The target was a helix-turn-helix protein of the MarR type from Betaproteobacteria, or possibly a single domain of it, and the binder was a helical miniprotein of 92 residues.

Target sequence: MKPIKPFAYIRFLKYLNNLNRINPGKKIDVTEEQLLNKIILTASQGESLLVGDLISFSEIGSQATLHGRIKNLVAMGYVKLNEDKSDGRKKFVTPTAKAIKKYEHLSSCLEKSLRSS

Starting binder sequence: SFRRFLKEQAKKADGFPEEDQQILTSVFHYIFVYLVPDDDEPVDPEQDRILREAVALAAQDPAVARQLFEAIEKNGGDSDKVREIIKEIVAQ

The two are predicted to dock like this:
Amino acid sequence: MKPIKPFAYIRFLKYLNNLNRINPGKKIDVTEEQLLNKIILTASQGESLLVGDLISFSEIGSQATLHGRIKNLVAMGYVKLNEDKSDGRKKFVTPTAKAIKKYEHLSSCLEKSLRSS
Amino acid sequence: SFRRFLKEQAKKADGFPEEDQQILTSVFHYIFVYLVPDDDEPVDPEQDRILREAVALAAQDPAVARQLFEAIEKNGGDSDKVREIIKEIVAQ
């Protein structure tokens, strides 16, 4: 069988596989990862993200499913919920230091995967 | 800072085979996320010394990096146990 060329993304998948092997605790599922990506991207723009807006992102799941997945991310320590000072019924979702460290590490893995040797 | 130290040590391991660099990268991630105190937390000087020595040894020797990786893979849910294993590896 002919081996697949070691494209940069294949090398990146190897970094991710090793991370998954040593990461303690419960694993993030695909839906939780998509939510965390959105949360990180919004935070990177200096913007606030309402829980209500995040769970309305129907392309990746029902509102009930997404709400449960946000609770999982809170429980795993990746995000926190903050009450809106002007409207106590509204909650914002922000990434924690743990989440920021995760994405910084992924960026480092990506940079290493792009180097030719 | 510990972050800067990790970057410096990772650079010294650029000569490792890529598979060993992948192992080292995961070990550094675990240490930084789970064992190194956050910036606003107090630093235990003895633990800091042990972690820095472990990082330096792993960046110099792929066998040490693999040993740490295996210990973390087996024990990573118990950070105190991982700290004791790291201490033992550094003392060798």

The site joined two largely helical stretches of the target. One ran from R11 to G25 and presented Y15, L19, I22 and P24 among polar neighbors. The other ran from A97 to R115 and was rich in lysines. All structures and binding outcomes here came from computation, and none was measured.

In the starting design, the first reference, the binder's helix 2 supplied most of the contacts, supported by helices 1 and 4. Each round tested binder substitutions against the reference, and they were carried forward only if the variant replaced it.

Round 1 introduced D38Y, which the calculation disfavored. In the reference, this loop aspartate formed a salt bridge with the target's K101. Tyrosine removed the charge needed for that pairing, a plausible cause of the decline, although the variant could not be placed reliably enough to read its contacts.

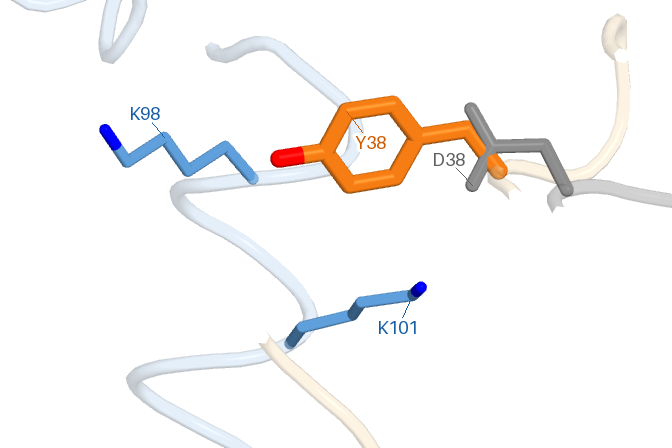
D38Y is shown near target K98 and K101, with the old side chain in gray, the new one in orange and the target residues in blue. These views use one predicted model apiece and draw its polar contacts as dashes; the text goes by what most predictions agree on, which may be fewer bonds.

Round 2 tried D38V, and predicted affinity decreased. Again the binding geometry was uncertain. A small branched side chain and a large aromatic one had now both fallen short, suggesting that what the target's K101 required was a negative partner.

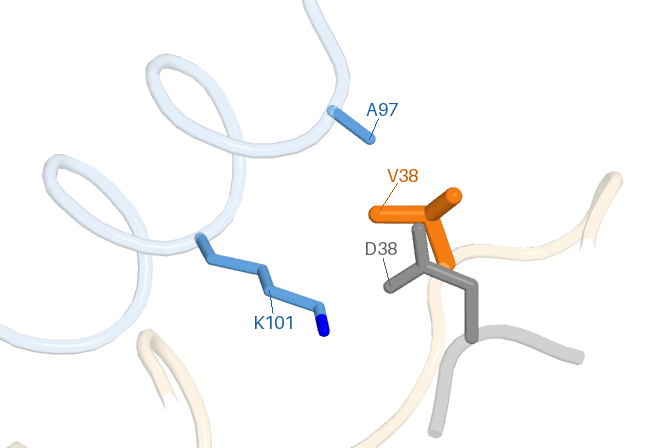
D38V is shown beside target A97 and K101.

In round 3, Q22D+S26Y+F32W was disfavored by the calculation. All three positions lay on helix 2, where Q22 had rested against target K14 and Y15, S26 against target N18 and I22, and F32 against target K101. Larger rings may have crowded the interface, but no dependable model of the complex emerged, and the loss could not be assigned to one substitution.

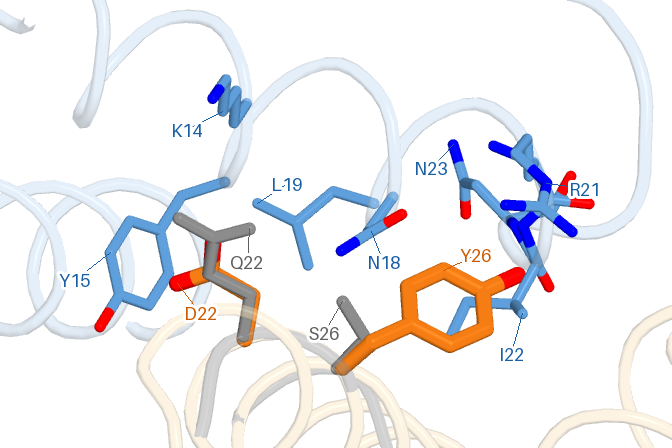
S26Y and Q22D are shown with the variant laid onto the reference pose, near target K14, Y15, N18, L19 and I22.

With Q22E alone, in round 4, predicted affinity decreased. Glutamate has nearly the shape of glutamine and might seem a natural partner for the target's K14, yet the variant had no well-defined placement. One possible explanation is that a side chain lying against target K14 and Y15 must shed water, which costs more for a carboxylate than for a neutral amide.

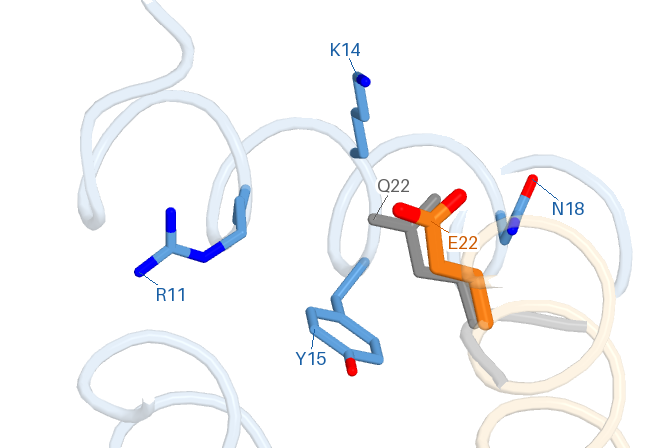
Q22E is shown with target R11, K14, Y15 and N18.

Round 5 made the substitution S26A, and predicted affinity increased greatly. Serine had touched target N18 and I22 while hydrogen bonding to the backbone of L19. Alanine gave up that bond and packed against N18, L19 and I22. A methyl group probably suited this tight, partly nonpolar spot better than a hydroxyl, whose hydrogen bond need not repay the cost of burying it. The variant became the reference.

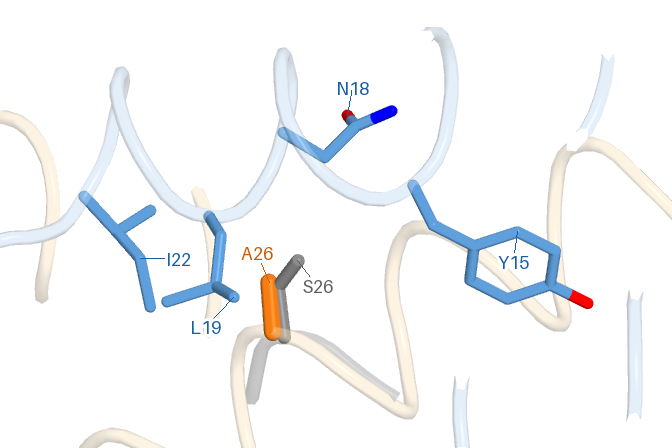
S26A is shown among target Y15, N18, L19 and I22.

R3M followed in round 6 and was disfavored by the calculation. On helix 1, the arginine's salt bridge to target E104 gave way to methionine packing on E104 and H105. Elsewhere, binder E18 lost its salt bridge to target R11 and binder Y30 lost contact with target P24. New interactions, including a salt bridge from binder K7 to target E111, apparently did not compensate.

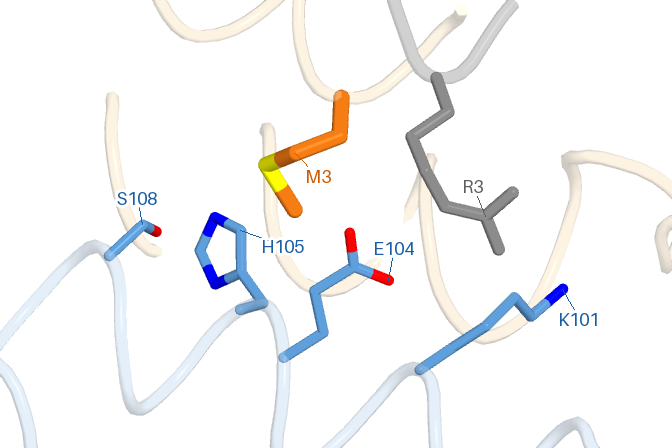
R3M is shown facing target K101, E104, H105 and S108.

Round 7 combined A10Y+H29N+G77L, and predicted affinity decreased. Binder A10 and G77 had only grazed the target, whereas Y10 reached target H105 with a hydrogen bond and lay against K112, and L77 packed on target P24. On helix 2, N29 kept the histidine's partners, target L19 and H105. These apparently richer contacts did not explain the result. A smaller side chain at 29 or the loss of a flexible loop glycine could have mattered, but neither was tested alone.

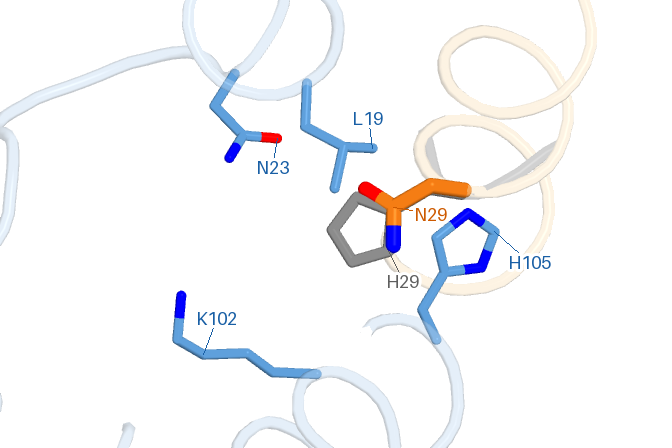
H29N is shown with target L19, N23, K102 and H105.

In round 8, T25M was favored by the calculation. The short threonine on helix 2 had packed only on target Y15. Methionine kept that contact and a backbone hydrogen bond to target H105, while extending across H105, S108, C109 and K112. Its long, flexible side chain appeared to fill the space between the two stretches of the site. Binder A10 and Q21 also gained hydrogen bonds to target K112, although binder Y34 lost one to target N23. The new reference carried both A26 and M25.

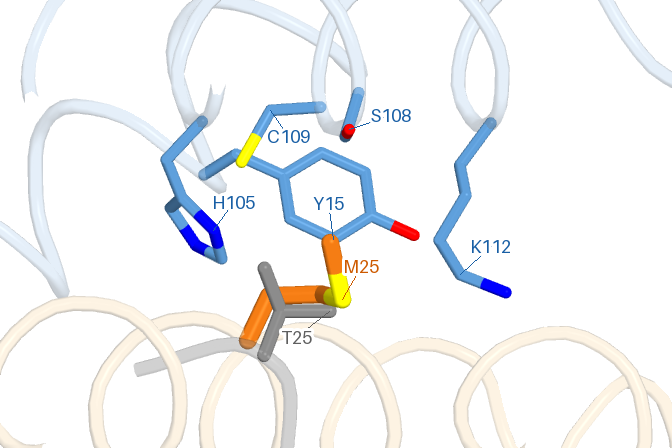
T25M is shown among target Y15, H105, S108, C109 and K112.

Round 9 tested D14E+A26S+F69S, and predicted affinity decreased sharply. Binder D14 had paired with target K112 and R115, but E14 retained only R115. Serine at 26 made hydrogen bonds around target N18 and L19, and serine at 69, on helix 4, lost nearly all of the phenylalanine's packing on target R21 and I22. Given round 5, the return of S26 probably contributed, though the three effects could not be separated.

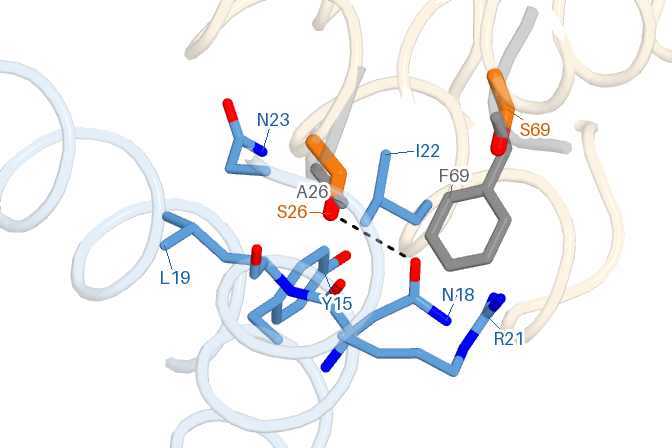
A26S and F69S are shown near target Y15, N18, L19, R21, I22 and N23.

With Q21N+F69I+I72L, in round 10, predicted affinity increased. The binder's N21 preserved a hydrogen bond to target K112, and its packing shifted from that lysine to Y15. On helix 4, I69 still met target R21 and I22, and L72 still met I22. Nearby, binder Q22, Y30 and E73 gained packing on target N18, I22 and R21, respectively. The pattern suggested a closer overall fit, with no single substitution clearly responsible. All three entered the reference.

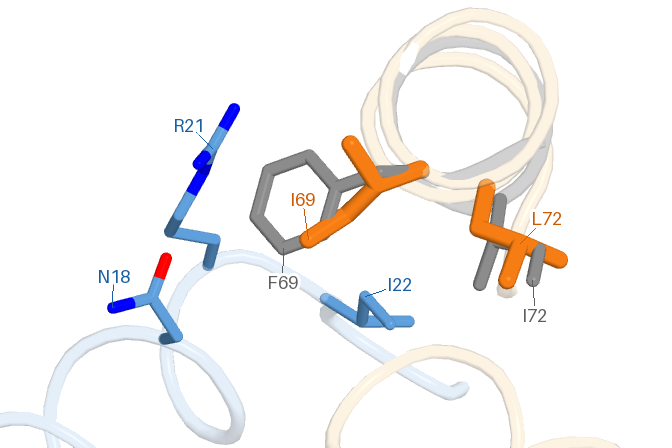
F69I and I72L are shown against target N18, R21 and I22.

Round 11 brought F32Y+D40E+I69F, which left predicted affinity essentially unchanged. Y32 stayed against target K101 and gained a hydrogen bond to E104, but the backbone hydrogen bond to K101 disappeared. Loop position 40 had no persistent contact with either acid in place, and F69 met the same target residues as isoleucine. The exchange of hydrogen bonds may have been an even trade, and the reference was retained.

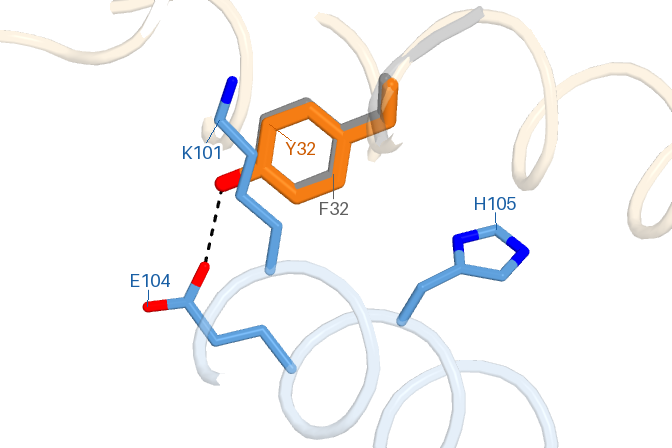
F32Y is shown beside target K101, E104 and H105.

In round 12, R3F+L6M+N21Q was neither favored nor disfavored by the calculation. F3 lay against target E104 without a salt bridge, position 6 remained at the fringe of target H105, and Q21 kept the hydrogen bond to target K112 but left Y15. As in round 6, binder E18 lost its pairing with target R11 while binder K7 gained one with E111. The salt bridges of R3 and E18 thus seemed dispensable in this setting, so their loss was at most a partial explanation for R3M. The reference stood.

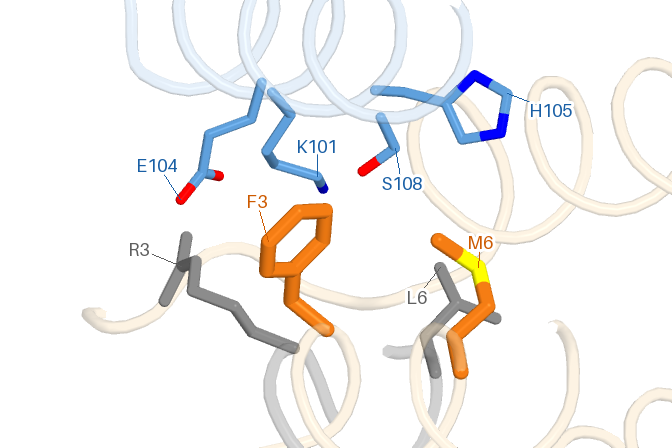
R3F and L6M are shown with target K101, E104, H105 and S108.

Round 13 examined I69F alone, and predicted affinity held steady. The ring added target N18 to the existing contacts with R21 and I22, without evident benefit, so isoleucine stayed. Because this reversed part of round 10 at no clear cost, the earlier gain probably did not depend on F69I.

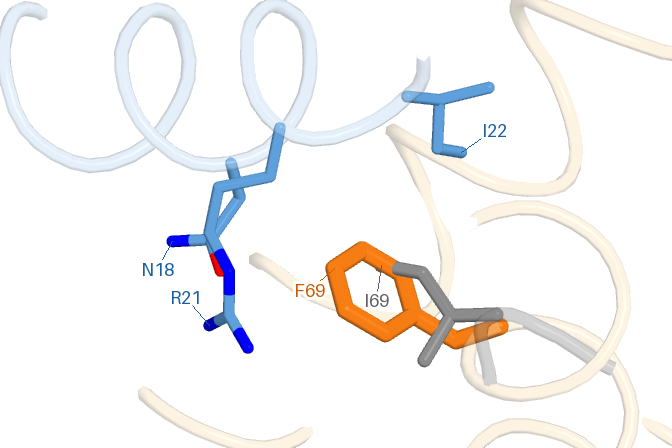
I69F is shown next to target N18, R21 and I22.

E73R, in round 14, made no appreciable difference to predicted affinity. The helix 4 glutamate had packed and formed a salt bridge with target R21, whereas arginine only brushed R21 and I22. Tolerance of a charge reversal suggested that the pair contributed little, as is common when water can reach both partners. E73 remained in the reference.

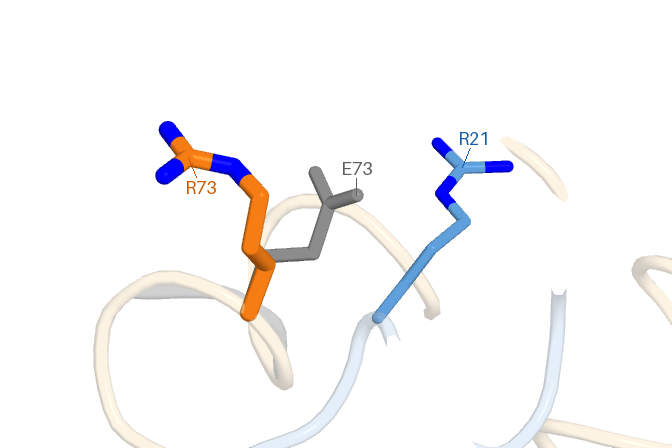
E73R is shown opposite target R21.

Round 15 introduced L72M, to which the calculation was indifferent. Methionine covered the target's I22 as leucine had, so either nonpolar side chain seemed adequate there. Leucine was kept.

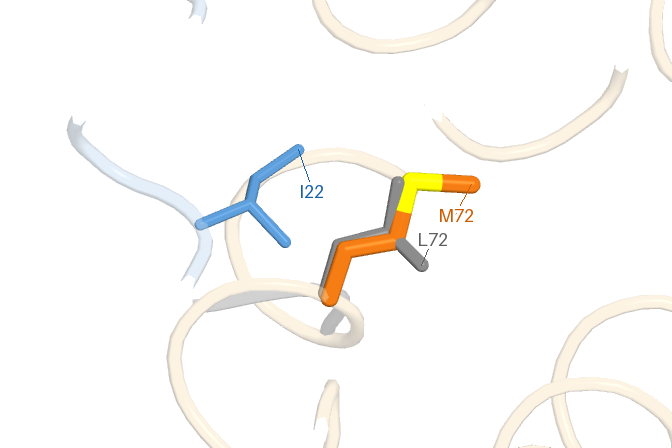
L72M is shown beside target I22.

For I69V, in round 16, predicted affinity stayed about level. The shorter valine held on to target R21 but no longer reached I22, and it was not adopted. Phenylalanine, isoleucine and valine had now fared alike, implying that this position was tolerant of size among nonpolar residues.

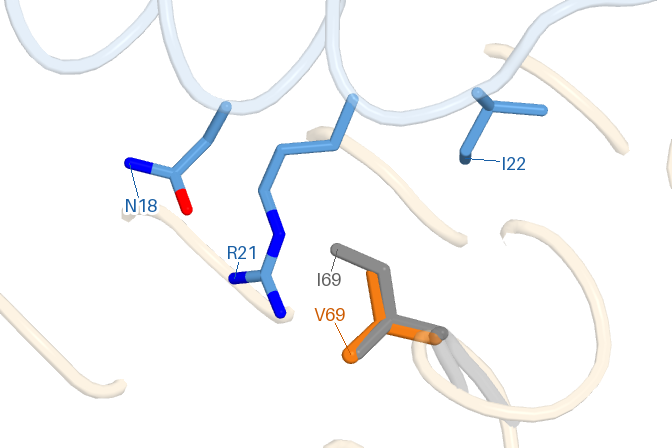
I69V is shown with target N18, R21 and I22.

Round 17 tested Q22I, which the calculation strongly disfavored. Isoleucine kept the glutamine's contacts with target K14, Y15 and N18 and added a backbone hydrogen bond to N18. Binder E18 gained a salt bridge to target K14, while a backbone hydrogen bond between binder G77 and target N23 was lost. These shifts did not readily account for so large a decline. Taken with Q22E, the result suggested that the position preferred a neutral polar side chain with glutamine's shape.

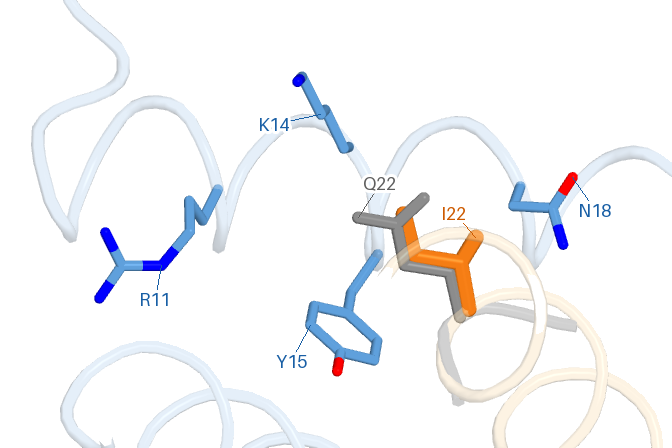
Q22I is shown among target R11, K14, Y15 and N18.

The best design overall was therefore the reference from round 10, which differed from the start by Q21N+T25M+S26A+F69I+I72L. Its predicted affinity was far higher than that of the start, and its interface was modelled with confidence.

Final binder sequence: SFRRFLKEQAKKADGFPEEDNQILMAVFHYIFVYLVPDDDEPVDPEQDRILREAVALAAQDPAVARQLIEALEKNGGDSDKVREIIKEIVAQ

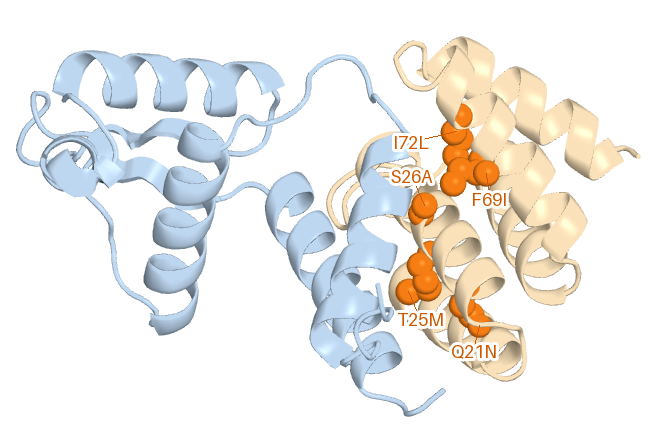
The final complex is shown with the target in pale blue, the binder in pale orange and the side chains that differ from the start as orange spheres.

Against this target, the predictions favored an interface carried by a closely fitting helix 2. The clearest preferences were for a small nonpolar alanine at binder position 26, against target N18 and L19, a long methionine at 25, reaching from target Y15 to the helix bearing H105 and C109, and a neutral glutamine at 22. Binder H29, Y30, F32, V33 and Y34 continued that surface, though none was varied alone. Beyond it, the calculation preferred aspartate at 38, opposite target K101, and arginine over methionine at 3, although phenylalanine there was tolerated in combination. Binder positions 69 and 72 accepted several nonpolar side chains near target R21 and I22, and position 73 accepted either charge.

The predictions argued against a hydroxyl at binder position 26, an acidic or branched nonpolar residue at 22, and removal of the charge at 38. Extra contacts alone did not reliably raise predicted affinity, which responded best when side chains on the central helix matched the size and polarity of the space available.